Student: Which surface of the target does this nanobody cover? The target is a stress-response A/B barrel domain-containing protein from Verrucomicrobiota, possibly a single domain of it.

Target sequence: MIHNVYFWLKKEVTAEQRATFESELKLLPKISYLASGAVGKPAATEARPVTDHSFDYSLSLTFKTMAEHVFYQGDCPDHKRFVDKCKPLFEKVIVYDTEELA

Starting nanobody: QVQLQESGGGLVQAGGSLRLSCAASGRTDSIYFMGWFRQAPGTEREFVAAIDWIVDSTYYADSVKGRFTISIDKAKNTVYLQMNSLKPEDTAVYYCAAVVPRDEYLDYVYWGQGTQVTVSS

Predicted complex (target, then binder):
């Protein structure tokens, strides 16, 4: 199960607040029960009608099962820390949760 | 608010079976996920099994697949854990969990008080 998240930060976010956001975001892929994880920003790919470079940051977390994702959403201290520190900076967040095709 | 009451724990010999029950009461209409976690002394709480309350999909930790079966009775707001072929390493306090939506980013997890399962050799 893959949890894909795209973040748009508020225009008034300072350089210091942005540095804090990046620092906290980089901790999420280190969560011990993940199968894998990565964070990023828009890559310098060709601007196409189907390509959306407008986000500021991305997060991709692969969970072994749906149950680990539910734990992440509910009771995971690492996720709670991220939300508590970074939610005030969010302008927009889009989540694409996917299940692997068999 | 959701209240969870666990039962069915006890002492059993290796190779034996137990069935745990967890009855949910209170504001149960928002529950979308229920499951079982366990914790042995000196360890972190670990996932055992869970069921999606809406579509009935089941999930298991690798260590219990083929031995444990989770099921629900929606009419009784109760989740069951059938534990077969028990091993000494299954010894732990077993906690029921129920998950409800909270806000855009986080959910609430409600926990039972725990029920002890002890597997002797």
């Amino acid at each position: 199960m893959i949890h894909n998240v795209y973040f748009w930060l508020k225009k008034e976010v300072t350089a210091e607040q942005r540095a804090t956001f990046e620092s906290e975001l980089k901790l999420l892929p280190k969560i011990s029960y993940l199968a894998s994880g990565a964070v990023g920003k828009p890559a310098a790919t060709e601007a196409r009608p189907v390509t959306d470079h407008s986000f500021d940051y991305s997060l991709s977390l692969t969970f072994k099962t749906m149950a680990e994702h539910v734990f992440y959403q509910g009771d995971c201290p690492d996720h709670k820390r991220f939300v508590d520190k970074c939610k005030p900076l969010f302008e927009k967040v889009i989540v694409y949760d996917t299940e692997e095709l068999a | 608010q959701v209240q969870l009451q666990e039962s069915g724990g006890g002492l059993v010999q290796a190779g034996g079976s137990l069935r745990l029950s967890c009855a949910a009461s209170g504001r149960t209409d928002s529950i979308y996920f229920m499951g079982w976690f366990r914790q042995a002394p000196g360890t972190e709480r670990e996932f055992v099994a869970a069921i999606d309350w809406i579509v009935d999909s089941t999930y298991y930790a690798d260590s219990v697949k083929g031995r444990f079966t989770i099921s629900i009775d929606k009419a009784k707001n109760t989740v069951y854990l059938q534990m077969n072929s028990l091993k000494p390493e299954d010894t732990a306090v077993y906690y029921c969990a129920a998950v409800v939506p909270r806000d855009e980013y986080l959910d609430y997890v409600y926990w039972g008080q725990g029920t002890q399962v002890t597997v002797s050799s």

Tutor: It covers a mostly helical face, running from the target's Met66, Ala67 and Val70 past Gln73 to Lys80, Val83 and Lys87, with Phe90 in a loop and Val93 on a strand. Numbering is sequential along each chain and follows no antibody scheme. All structures and changes in binding here are predictions, and none is a measurement.

Student: Each step mutates the nanobody and is compared with the running best, initially the starting design. What does Phe33Ala in CDR1 do?

Tutor: It is predicted to diminish binding. Phe33 lies against the target's Met66, Ala67 and Val70, whereas alanine keeps no lasting contact. The nanobody shifts: its Phe37 and Phe47 gain contacts on that patch, while its Val99 and Val109 lose theirs with the target. The ring probably helps seat the binder.

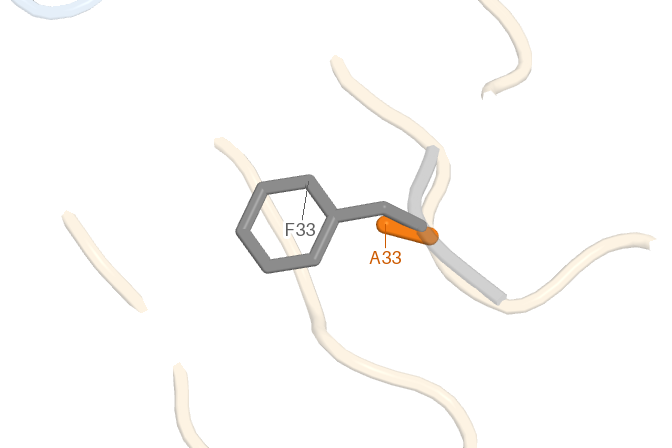
Phe33Ala, with the old binder laid onto the new pose and no target residue near enough to draw; close-ups show old side chains gray, new ones orange and target residues blue. Throughout, dashed lines are the polar contacts of just the one model drawn; the text counts only contacts that most of the models share.

Student: What about Tyr105Lys in CDR3?

Tutor: That scores far below the running best. Tyr105 nestles among the target's Val83, Lys87, Phe90 and Val93, and its backbone hydrogen-bonds to Gln73. With lysine, no reliable placement emerges. A charged chain is presumably a poor substitute for a ring in this largely nonpolar site.

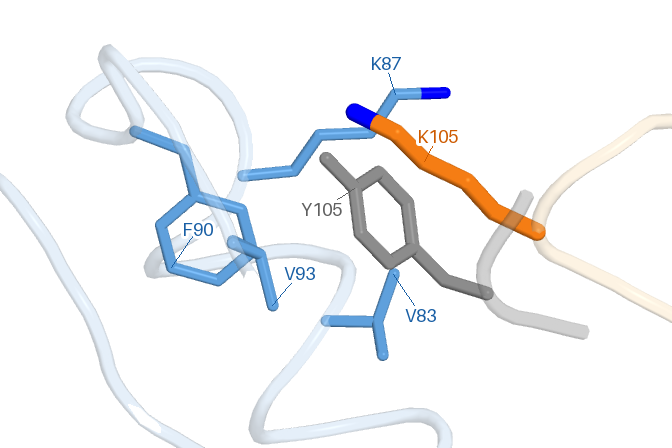
Tyr105Lys laid onto the earlier pose, with target Val83, Lys87, Phe90 and Val93.

Student: And Ala50Leu/Leu106Met, in CDR2 and CDR3?

Tutor: Predicted binding is improved, and the pair joins the running best. Ala50 only grazes the target's Ala67, while leucine reaches Met66. Met106 keeps leucine's contacts with the target's Lys80 and Val83 and adds His79. The binder's Tyr59 also gains a hydrogen bond to Glu99, although Tyr105 loses its backbone bond and Val109 leaves Gly74. Fuller nonpolar contact may explain the gain, but neither mutation can be credited alone.

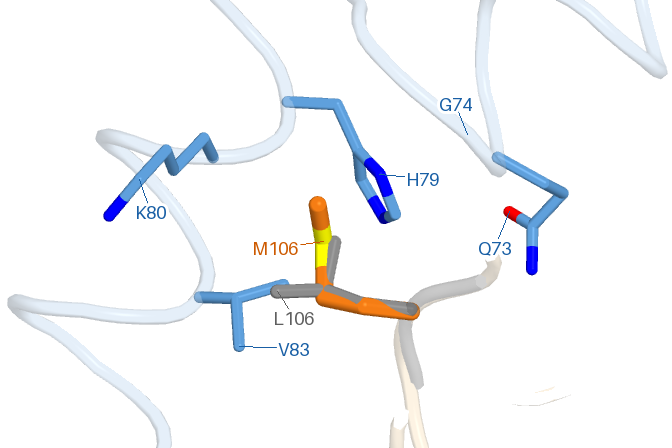
Leu106Met, with target Gln73, Gly74, His79, Lys80 and Val83.

Student: How does Tyr105Glu/Asp107Glu fare in CDR3?

Tutor: It is strongly disfavored by the calculation. Before the change, Tyr105 fills its nonpolar site and Asp107 rests against the target's Gln73, backbone bonded to backbone. Afterwards the complex is too uncertain to read, so this step cannot separate the two mutations.

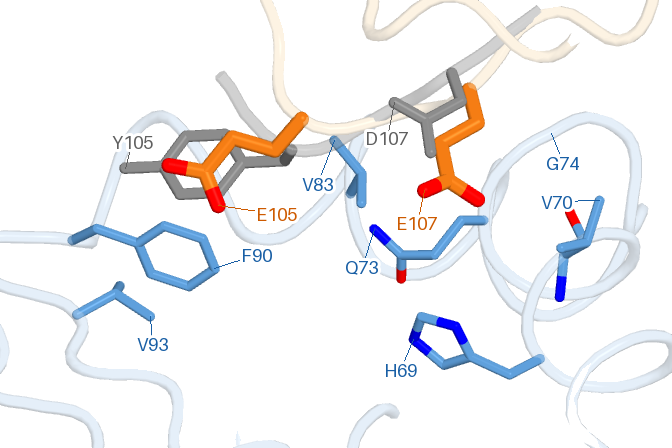
Tyr105Glu/Asp107Glu laid onto the earlier pose, with target residues including Gln73, Val83, Phe90 and Val93.

Student: And Tyr105Glu by itself?

Tutor: Predicted binding is sharply reduced. Glutamate still touches the target's Val83 and Lys87, forms a salt bridge with that lysine and bonds through its backbone to Gln73. But the contacts with Phe90 and Val93 are gone. With both charges faring badly here, the ring's nonpolar fit seems worth more than an ion pair.

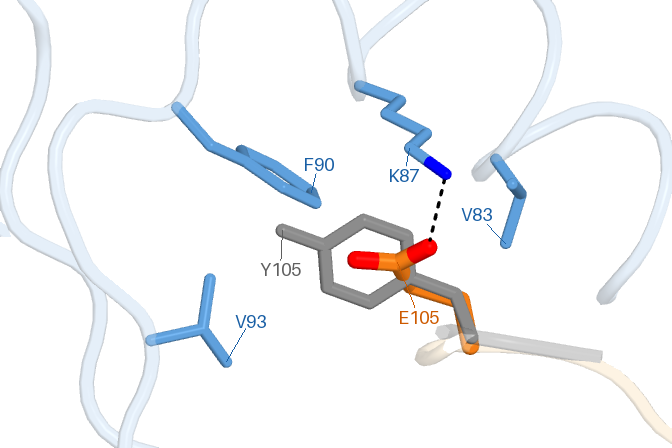
Tyr105Glu, with target Val83, Lys87, Phe90 and Val93.

Student: Next door, what does Met106Asn do?

Tutor: Predicted binding is about unchanged, and methionine stays. Asparagine trades the close fit against the target's His79, Lys80 and Val83 for a hydrogen bond to His79. The binder's Tyr105 gains backbone bonds to Gln73 and His79, while its Asp103 loses a salt bridge with Lys87. The gains and losses appear to cancel.

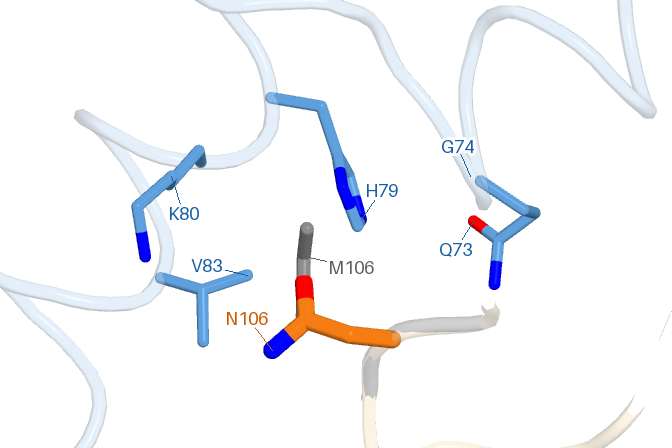
Met106Asn, with target Gln73, Gly74, His79, Lys80 and Val83.

Student: What about Met106Tyr?

Tutor: It scores below the running best. Tyrosine retains methionine's contacts and adds hydrogen bonds to the target's Asp84 and the backbone of Lys80, so the contacts do not explain the drop. Perhaps a bulky ring is harder to accommodate than methionine or asparagine.

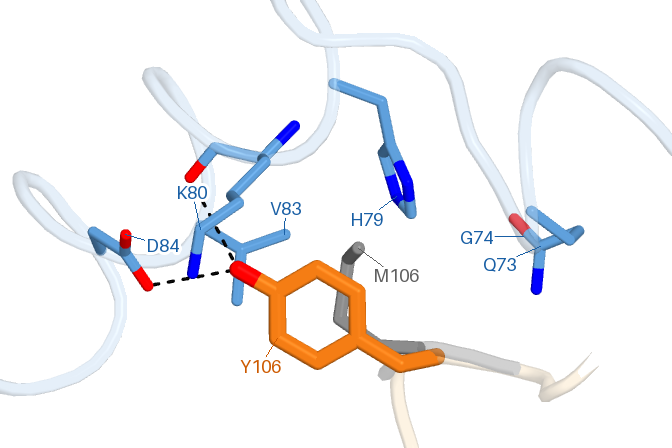
Met106Tyr, with target residues including His79, Lys80, Val83 and Asp84.

Student: What happens with Tyr108Lys, also in CDR3?

Tutor: It is predicted to boost binding and is carried forward. Tyrosine merely brushes the target's Gly74, and lysine has no persistent contact. Elsewhere, Tyr105 regains its backbone bond to Gln73, and the binder's Arg102 no longer sits near the like-charged Lys80 of the target. The benefit may be indirect, through how the loop settles.

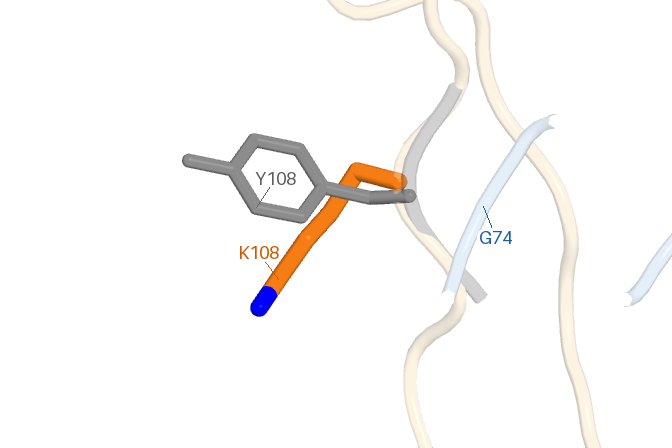
Tyr108Lys, with target Gly74.

Student: And Leu50Glu/Asp107Glu?

Tutor: Predicted binding falls steeply. In the running best, Leu50 covers the target's Met66 and Ala67, and Asp107 pairs with Gln73, but the variant has no dependable bound arrangement. Burying a charge against that nonpolar patch could be costly, though neither mutation is isolated.

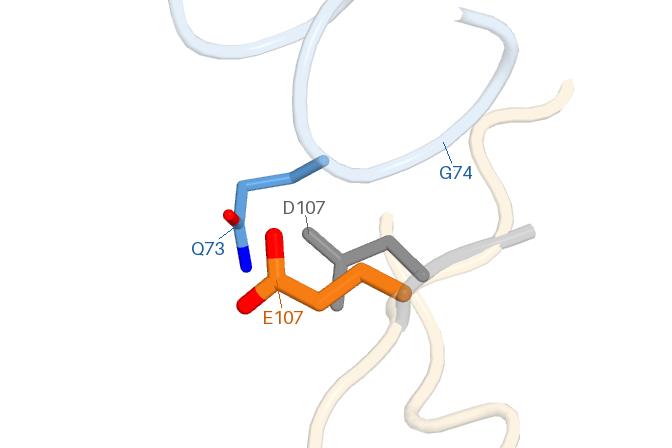
Asp107Glu, with target Gln73 and Gly74.

Student: How about Leu50Glu/Tyr105Lys?

Tutor: The calculation heavily disfavors it. Charges replace both the leucine on the target's Met66 and Ala67 and the tyrosine beside Phe90 and Val93, and the docking becomes uncertain. Tyr105Lys alone does that to the starting design, so we learn little about position 50.

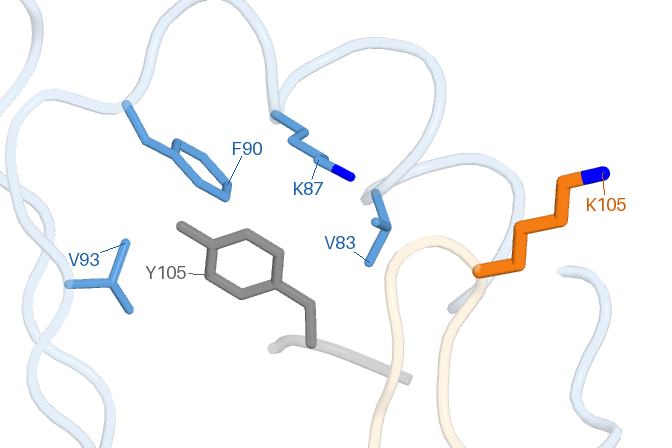
Tyr105Lys laid onto the earlier pose, with target Val83, Lys87, Phe90 and Val93.

Student: What does Val109Thr do, late in CDR3?

Tutor: It scores about level with the running best, which keeps valine. Valine leans on the target's Asp75, while the similarly sized threonine only skims Asp75 and Val70. That contact seems to contribute little.

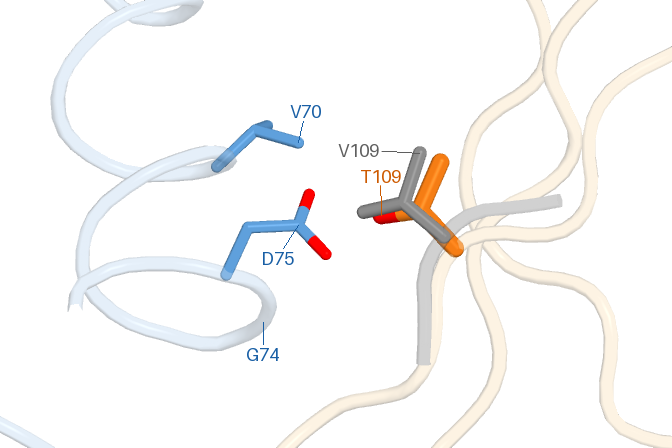
Val109Thr, with target Val70, Gly74 and Asp75.

Student: And Tyr59Phe in CDR2?

Tutor: Predicted binding is reduced. The ring still meets the target's Met66, but without the hydroxyl there is no hydrogen bond to Glu99. The binder's Phe33 also loses touch with Val70. That suggests the hydroxyl helps hold this side of the interface in place.

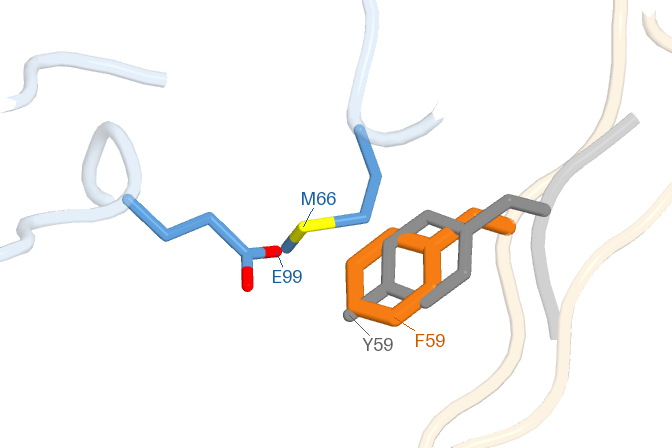
Tyr59Phe, with target Met66 and Glu99.

Student: Back in CDR3, what about Asp107Thr?

Tutor: It is disfavored by the calculation. Threonine preserves the contact and backbone pairing with the target's Gln73, and adds hydrogen bonds to the backbones of Gln73 and Gly74. Nothing in these contacts accounts for the loss.

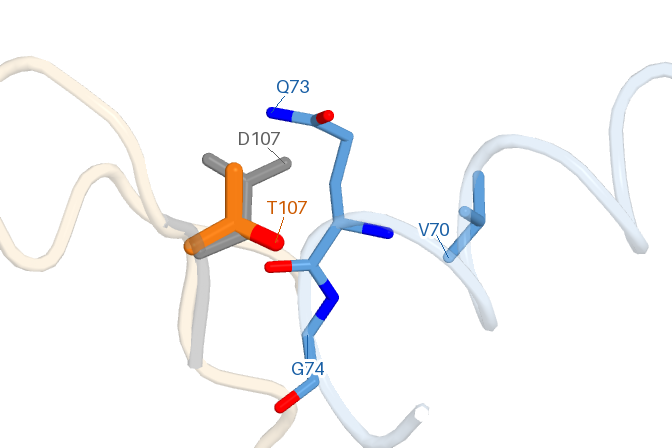
Asp107Thr, with target Val70, Gln73 and Gly74.

Student: And Asp107Tyr?

Tutor: This is predicted to diminish binding. The backbone pairing with the target's Gln73 survives and the ring reaches His69 and Val70, but the binder's Met106 loses His79. Since threonine and tyrosine both fall short despite added contacts, aspartate may offer something else, such as its charge or an influence on loop shape.

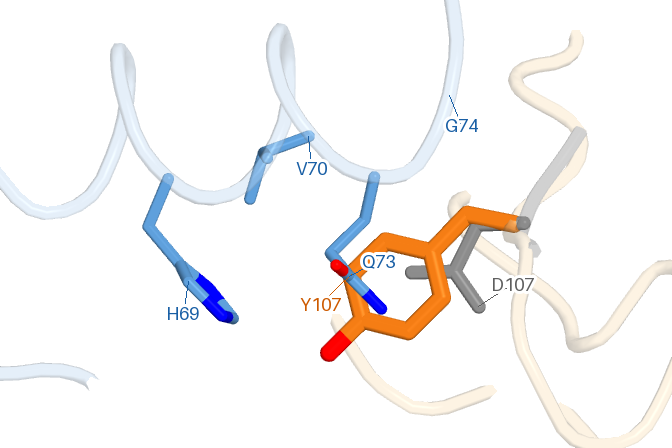
Asp107Tyr, with target His69, Val70, Gln73 and Gly74.

Student: What does Tyr105Lys do in the current running best?

Tutor: It scores far below it. Tyrosine here has its backbone bond to the target's Gln73 and its seat among Val83, Lys87, Phe90 and Val93, while lysine again leaves the placement unresolved. The mutations kept since the start apparently cannot make up for the ring.

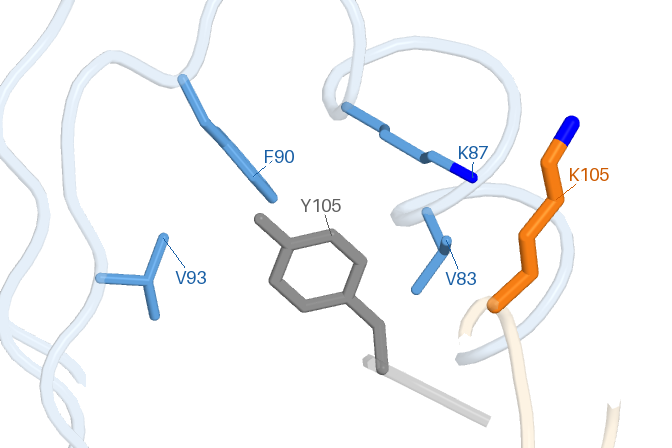
Tyr105Lys laid onto the earlier pose, with target Val83, Lys87, Phe90 and Val93.

Student: What about Phe33Glu in CDR1?

Tutor: Predicted binding is greatly reduced. Phenylalanine covers the target's Met66 and Val70, whereas glutamate hardly reaches Met66. The binder's Tyr59 also loses its bond to Glu99, and its Val99 parts from Val70. Together with the alanine result, this suggests the patch needs a large nonpolar partner.

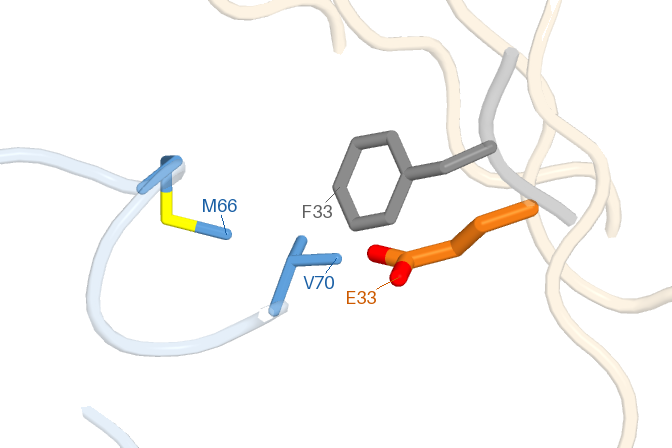
Phe33Glu, with target Met66 and Val70.

Student: And Val55Gly in CDR2?

Tutor: It is favored by the calculation and becomes the running best. Neither residue makes a stable contact with the target, so the interface offers no explanation. Glycine might let the loop adopt a more comfortable backbone shape, but that is a guess.

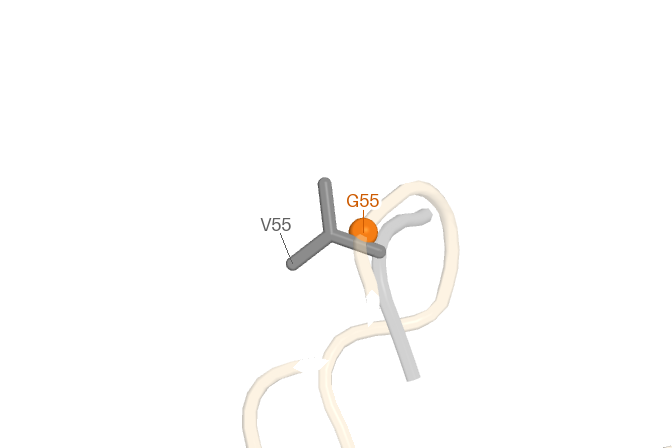
Val55Gly, with no target residue near enough to draw.

Student: Which design comes out best overall?

Tutor: The one carrying Ala50Leu/Val55Gly/Leu106Met/Tyr108Lys. It scores far above the start, and its interface is modelled with confidence.

Final nanobody: QVQLQESGGGLVQAGGSLRLSCAASGRTDSIYFMGWFRQAPGTEREFVALIDWIGDSTYYADSVKGRFTISIDKAKNTVYLQMNSLKPEDTAVYYCAAVVPRDEYMDKVYWGQGTQVTVSS

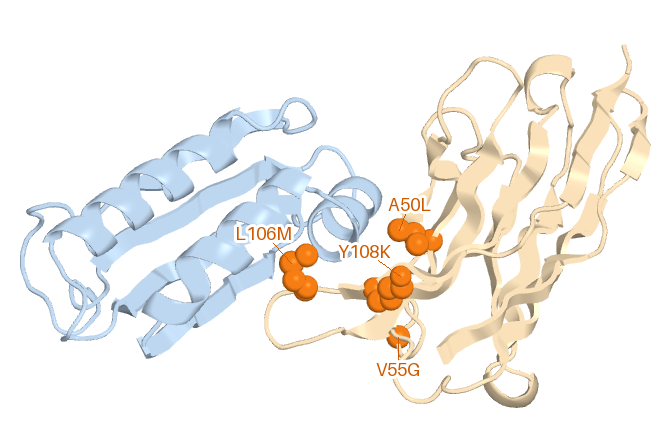
The whole final complex, with the target pale blue, the binder pale orange and side chains that differ from the start as orange spheres.

Student: So what does this target want from a binder?

Tutor: The predictions favor covering two largely nonpolar areas. The target's Val83, Lys87, Phe90 and Val93 are best served by the ring of the binder's Tyr105. Its Met66, Ala67 and Val70 are covered by the binder's Phe33, Phe47, Leu50, Tyr59 and Val99, with a large nonpolar side chain preferred at 33 and the hydroxyl at 59 bonding to the target's Glu99.

Between those areas, the calculation prefers aspartate at binder position 107, by the target's Gln73, and methionine or asparagine at 106, by His79. It tolerates valine or threonine at 109 and favors Gly55 and Lys108, although neither holds onto the target. It argues against either charge at 105, alanine or glutamate at 33, phenylalanine at 59, tyrosine at 106, and threonine or tyrosine at 107. Glutamate at 50 or 107 is suspect, but appears only in pairs. Here, an added hydrogen bond or salt bridge does not by itself mean better predicted binding.